User: The target is the bacterial cell surface lipoprotein MPB83: MRAITTGTLALTAASMLAFAATPVMACSSCGCSSSDGHDKKKADIVDTAVSAGKFKTLVAAVTTAELVSVLKSDGPFTVLAPTDAAFDKLPHGTVDSLLKPENREQLVSILTYHVIAGEIEASAAIKAGEATTLQGGELEFSVESADGKLMAMVNDINIVYTDIETSNGIIHVIDEVLIPEAE
The starting antibody Fv is: VH: EVQLVQSGAEVKKPGASVKVSCKASGYTSSFAWIHWVRQAPGQGLEWIGGINAAVGITKYRQKFQGRVTMTADTSTSTVYMELSSLRSEDTAVYYCARGLLPFSVPLGDDGFDVWGQGTLVTVSS VL: DVQVTQSPSSLSASVGDRVTITCRSSQSIRHSKRRYYHSWYLHKPGKAPQLLIYEISKRASGVPDRFSGSGSGTDFTLTISSLQPEDFATYYCMQSRGVRSTFGQGTKVEIK

Modelled complex:
Amino acid sequence: MRAITTGTLALTAASMLAFAATPVMACSSCGCSSSDGHDKKKADIVDTAVSAGKFKTLVAAVTTAELVSVLKSDGPFTVLAPTDAAFDKLPHGTVDSLLKPENREQLVSILTYHVIAGEIEASAAIKAGEATTLQGGELEFSVESADGKLMAMVNDINIVYTDIETSNGIIHVIDEVLIPEAE
Amino acid sequence: EVQLVQSGAEVKKPGASVKVSCKASGYTSSFAWIHWVRQAPGQGLEWIGGINAAVGITKYRQKFQGRVTMTADTSTSTVYMELSSLRSEDTAVYYCARGLLPFSVPLGDDGFDVWGQGTLVTVSS
Amino acid sequence: DVQVTQSPSSLSASVGDRVTITCRSSQSIRHSKRRYYHSWYLHKPGKAPQLLIYEISKRASGVPDRFSGSGSGTDFTLTISSLQPEDFATYYCMQSRGVRSTFGQGTKVEIK
């Protein structure tokens, strides 16, 4: 894992298995050199989220908001990715409402609040204490200690897995949906 | 080298609308914010609002909410600011400027590092 | 609603003088956890504004080292250590939180 700082955060292993299952051609094979990190072997943020299988609602929302091409671009990006379970914590019918065409602007606002320009590891985010999102609002990063374990937080929401590398950025997995402040 | 080139001067009557363009050229971060700032005669600089062209998100100073609309055309790398219900006090030079929102890597400064040349808008009867 | 006040509103100075301009924002100390970005601009008639100082004290590219910025909390200062003929202009501070920005009212530096 290139330059990934994983030792300071509470982690769940489930998301790592999804990355490891990517059918990466193991050698940068091969014929011309042995360099690692070749772009054929890493999926971008969108394809990583699709292949992980736990971000179906997020992928559907990103598709409906027409943000797929943005998130597949060179970036780099840092994405705070809520799981399907995180979306289930929203009030009943919220996701269905956001996916309606008349709510596209609100959907884009919520989704871009999960995206930071730049490749930002969890340790760097915590050291900075905050970041401005593509939505223009701020996220606040912290660490909390509970039961002798350090937990990374964003807006008081758990970051349950950090520092998932992709070809165009980093994914951090969160267990609730981030909602921007009303304007 | 990034450059911002604005549309030409406009003369408008009270109650009309004006739409000023700001075209980016050269390499630019696709996620930079383009801000609009004006200066009325004898007055200081006043921030109007900004747009992230890649995602279409806008933020407006409350004073302009309801009168200003910012849009982007990514195919031409152009941002537009439209100000409606013009009054004589809207006579000003209008600037676009690039603002970057750095985090762990300085992609540019948190200030406005690239400015357009300005567009004079005159509102008179 | 952040207000940013510069002092003085104008001053007269000679080439070689040390010039100090101050900037005060309205946010209180209880917002000290939140990061506010503070920058300084030079503006001459007929030209676009020019970034001088960002992040309180960092000089923008190509800005001479006679320009310096400092400050903390609500009080910020631009200093020109030895005024040059090209430095006669109006100076603005700006405070930003995220994308939202507020300019001070400006300080005109005139030749004596």
How does it sit?

Expert: Structures here are predicted, and each edit's effect is inferred from a model's rating of the interface, not measured. Numbering is sequential along each chain; binder residues carry HC (heavy chain) or LC (light chain).

HC Phe31, Trp33, Val55 and Ile57 cover an uncharged target patch including Val108, Thr112, Ala117, Leu134 and Gln135. Nearby, LC Arg35 and Arg97 form salt bridges with target Glu130, LC Arg34 with target Glu140, and HC Lys59 and LC Arg100 with target Glu183.

User: What does HC I57H do?

Expert: This mutant is inferior by the score. The isoleucine rests against target Val108, Ser109 and Gln135, whereas histidine leaves no reliable pose. A polar ring probably suits that surface less than an aliphatic chain.

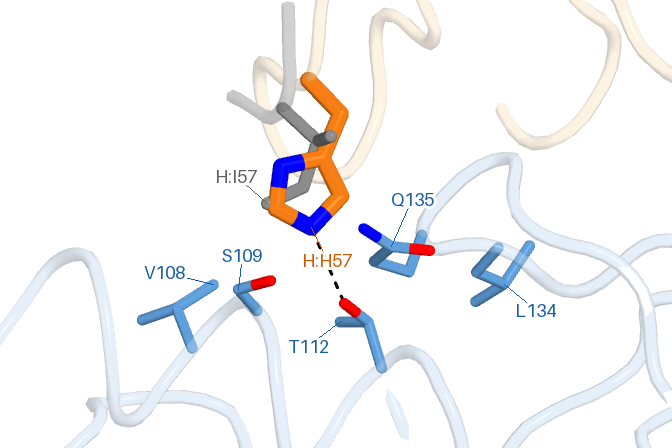
HC I57H, with the old side chain gray, the new orange, and target residues including Val108 and Gln135 blue. Here and below, any dashes link polar atoms that lie close in one sampled model; the description keeps to bonds found in a majority of the models.

User: And HC V55Q with LC R35F and R97N?

Expert: They are predicted to be very damaging. The original residues touch target Thr112 and pair with target Glu130; the mutant cannot be placed confidently. Losing two positive charges may matter, but no edit is isolated.

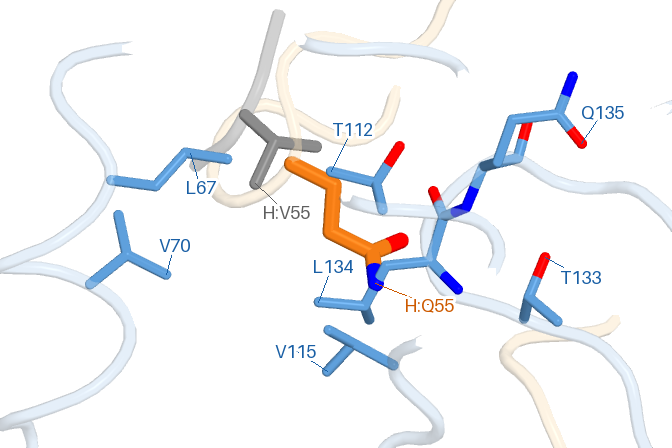
HC V55Q on the earlier pose, near target Val70 and Thr112.

User: What about HC F103Y?

Expert: It is predicted to be tolerated, without benefit, and is not kept. Phenylalanine grazes target Ile120; tyrosine, in a shifted pose, lies against target Ala117 and Leu134. Contacts with target Ser109 and Thr132 disappear, perhaps offsetting the gains.

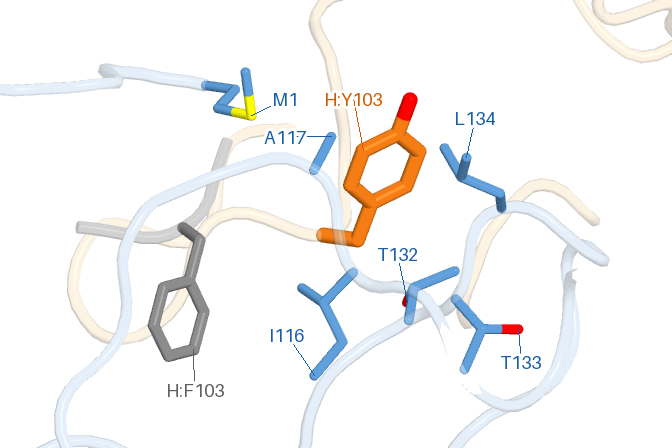
HC F103Y beside target Ala117 and Leu134.

User: How does HC P102S fare?

Expert: It is superior by the score and becomes the working design. Neither residue touches the target steadily, and HC Leu101 leaves target Thr132, so contacts do not explain the gain. Removing proline's backbone restraint may let CDR-H3 settle differently.

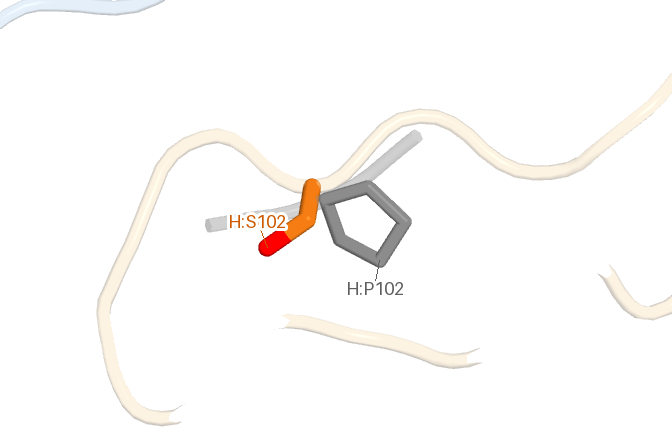
HC P102S, with no target residue near enough to draw.

User: What about HC F103L and L107D with LC R100L?

Expert: The combination is predicted to be damaging. HC residue 103 moves from target Ala117 and Gly118 to Ala128 and Ala131. HC Asp107 loses leucine's packing against target Glu130 and Ala131, and LC Leu100 gives up the salt bridge to target Glu183. Making the binder more negative plausibly suits this acidic region poorly.

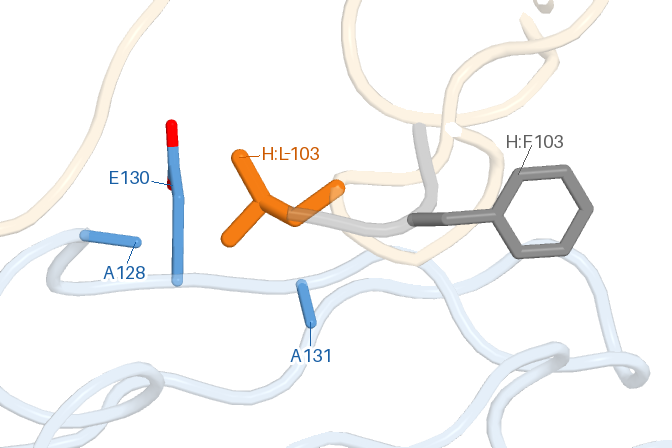
HC F103L near target Ala128 and Ala131.

User: And HC N52P and S102D with LC R35S?

Expert: By the score, this mutant is far inferior. Beforehand, HC Asn52 and LC Arg35 only brush target Leu134 and Glu130 respectively, and HC Ser102 has no stable contact. Afterwards the pose is uncertain. Such light contacts do little to explain the drop.

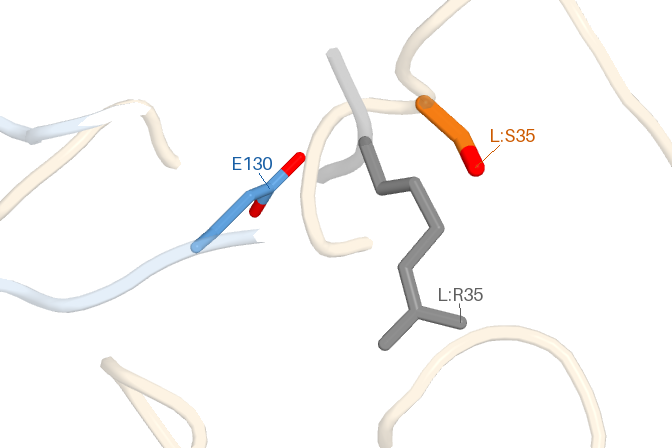
LC R35S beside target Glu130.

User: What does LC R97Y do alone?

Expert: It is predicted to be damaging. Tyrosine still lies against target Glu138 but loses arginine's salt bridge to target Glu130. The pose shifts: LC Tyr37 gains a hydrogen bond to target Glu130, while LC Arg34 parts from target Glu140. Packing apparently cannot replace positive charge here.

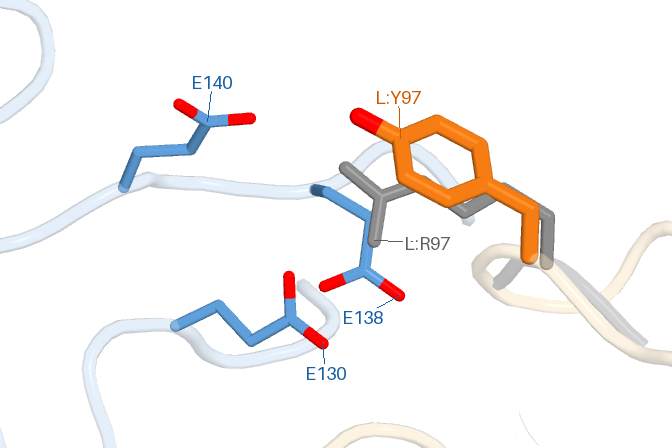
LC R97Y among target Glu130, Glu138 and Glu140.

User: How about HC V105Y with LC H31S and R100H?

Expert: The result is inferior by the score. HC Tyr105 retains valine's contact with target Ala124 but not Ala128, and LC residue 31 has no steady contact either way. LC His100 hydrogen-bonds to target Glu183 where arginine forms a salt bridge, possibly a poorer pairing.

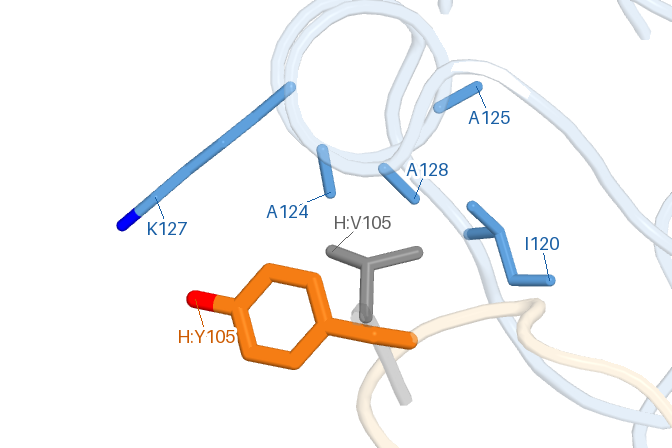
HC V105Y near target Ala124 and Ala128.

User: And HC L107F?

Expert: It is level by the score, so the working design keeps leucine. Phenylalanine stays against target Glu130 and trades target Ala131 for Ala128, suggesting room for either hydrophobic shape.

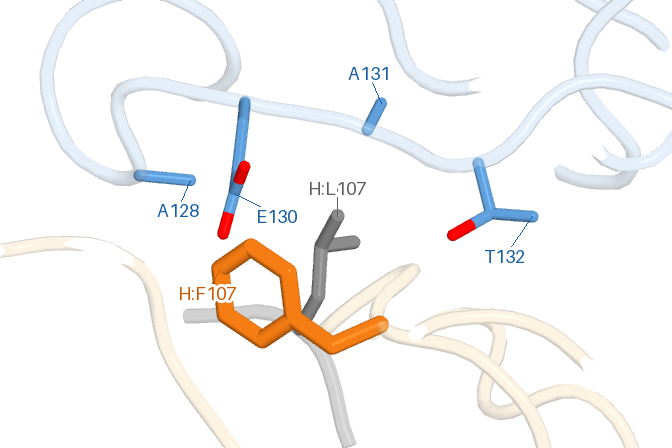
HC L107F beside target Ala128, Glu130 and Ala131.

User: What happens with HC W33D and I57S plus LC R97H?

Expert: Severe damage is predicted. The tryptophan covers target Gln135 and Gly136, the isoleucine reaches target Val108, and the arginine pairs with target Glu130. Their replacements yield no dependable pose, probably because nonpolar surface and charge pairing go together.

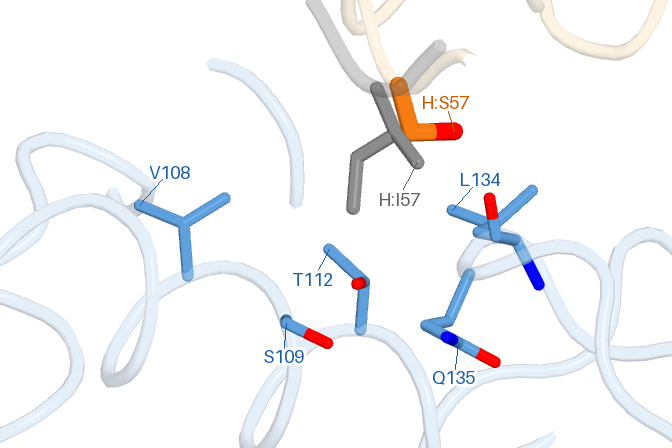
HC I57S on the earlier pose, near target Val108 and Gln135.

User: What about HC V55H by itself?

Expert: This edit is predicted to be very damaging. Valine sits against Thr112 on a target helix; with histidine, the binder has no trustworthy placement. The spot seems to need something small and nonpolar, which also fits the mutant containing HC V55Q.

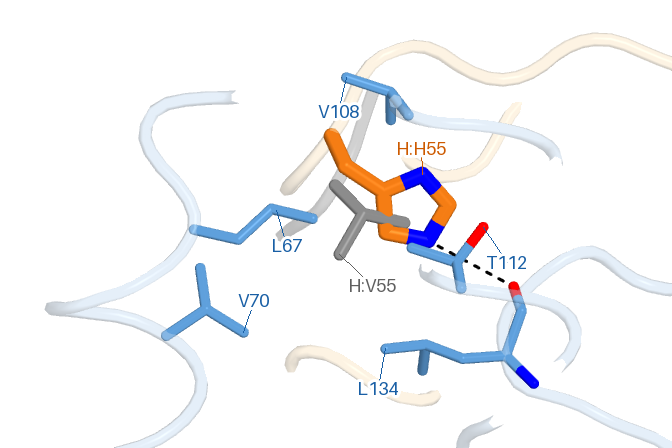
HC V55H near target Val70, Thr112 and Leu134.

User: And HC I57H, V105W and L107R?

Expert: Together they are far inferior by the score. The original aliphatic residues touch target Val108, Ala124 and Ala131, among others, and the new pose is unresolved. HC I57H is unfavorable alone; the other edits may add crowding.

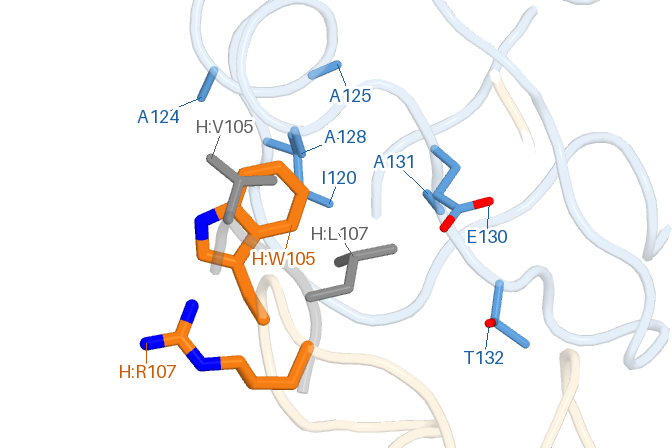
HC V105W and L107R on the earlier pose, near target Ala124, Ala128 and Glu130.

User: What about HC F103A, S104D and D110H?

Expert: This mutant is predicted to be highly advantageous and becomes the working design. HC His110 packs against and hydrogen-bonds to target Thr132, where aspartate makes no steady contact. HC Ala103 keeps target Ala117 but releases Gly118, and HC residue 104 still has no stable partner.

HC Pro106 now meets target Gly118 and Ile120, and HC Leu101 regains target Thr132, although losses include the salt bridge from LC Arg34 to target Glu140. The new hydrogen bond and a less bulky loop may both help, but the edits share the credit.

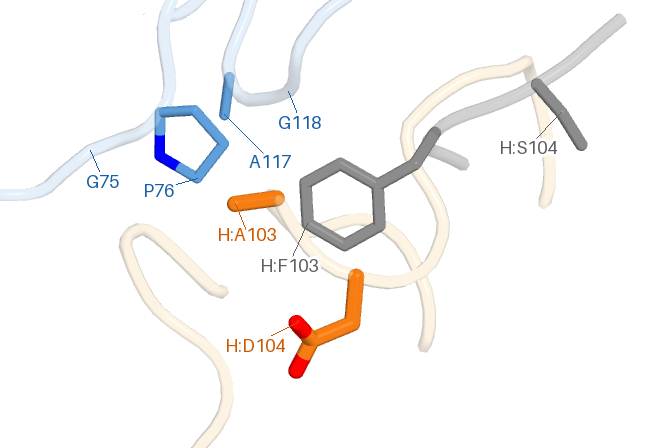
HC F103A and S104D near target Pro76, Ala117 and Gly118.

User: How do HC S30P and I57V fare with LC R97L?

Expert: They are far inferior by the score. HC Pro30 loses serine's faint contact with target Gly75, and HC Val57 keeps target Gln135 while exchanging target Val108 for Thr112. LC Leu97 merely skims target Glu138, whereas arginine bridges target Glu130, Glu138 and Glu140. That lost charge is a likely contributor, as with LC R97Y.

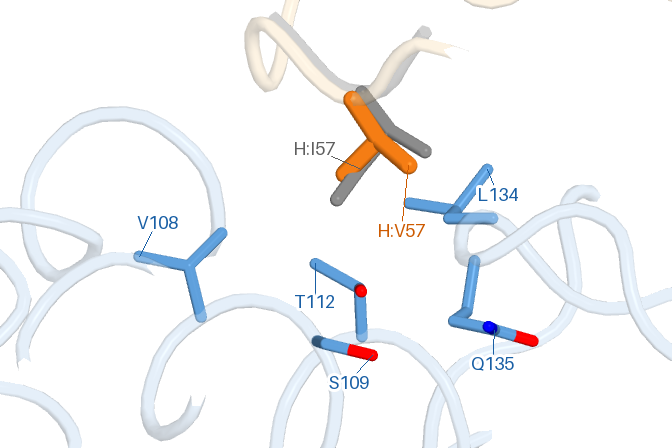
HC I57V near target Val108, Thr112 and Gln135.

User: And HC A53P?

Expert: It is predicted to be damaging. Neither residue contacts the target steadily, so proline may act through loop shape. HC Asn52 gains a hydrogen bond to the backbone of target Leu134, but HC Phe31 trades target Val70 for Gly75, HC Ala103 leaves target Ala117, and HC His110 loses its hydrogen bond to target Thr132.

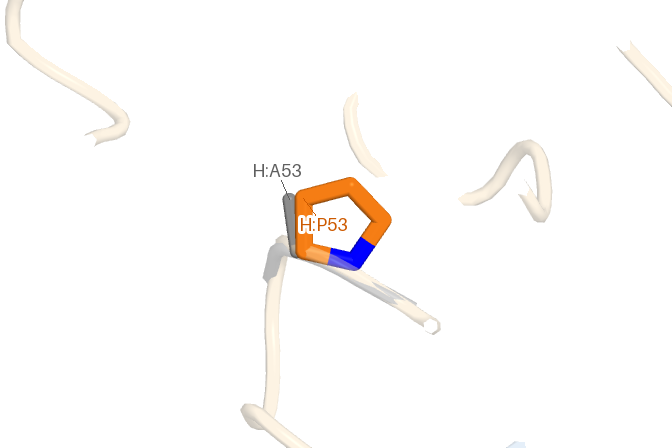
HC A53P, with no target residue within drawing range.

User: Which design is best overall, and what does this target want?

Expert: The best carries HC P102S, F103A, S104D and D110H. It is far superior to the start by the score, with a confidently predicted interface.

Its sequence is: VH: EVQLVQSGAEVKKPGASVKVSCKASGYTSSFAWIHWVRQAPGQGLEWIGGINAAVGITKYRQKFQGRVTMTADTSTSTVYMELSSLRSEDTAVYYCARGLLSADVPLGDHGFDVWGQGTLVTVSS VL: DVQVTQSPSSLSASVGDRVTITCRSSQSIRHSKRRYYHSWYLHKPGKAPQLLIYEISKRASGVPDRFSGSGSGTDFTLTISSLQPEDFATYYCMQSRGVRSTFGQGTKVEIK

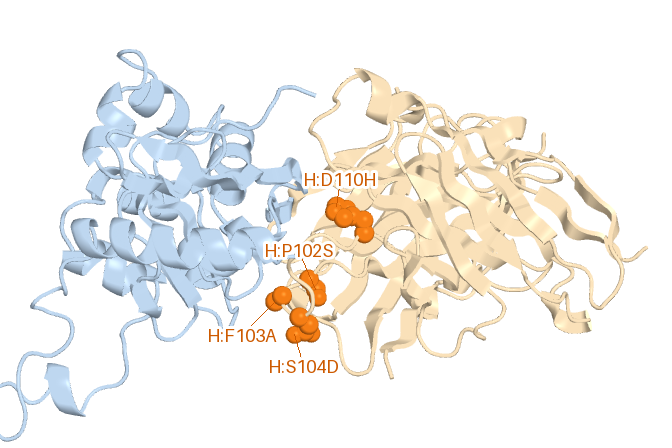
The final complex, with the target pale blue, the binder pale orange and the changed side chains as orange spheres.

The predictions favor keeping aromatic HC Phe31 and Trp33 over target Leu134 to Gly136, and aliphatic HC Val55 and Ile57 against target Thr112 and Val108. They favor positive charge facing the target's glutamates, most clearly LC Arg97, with HC Lys59 and LC Arg100 pairing with target Glu183. The preferred CDR-H3 combines HC Ser102, small Ala103, Asp104, hydrophobic Pro106 and Leu107, and a hydrogen-bonding His110 at target Thr132.

They disfavor histidine at HC 55 or 57, proline at HC 53 and replacing LC Arg97. Removing LC Arg35 or Arg100, or putting a charge at HC 107, also looks unfavorable, though that evidence comes only from combined edits.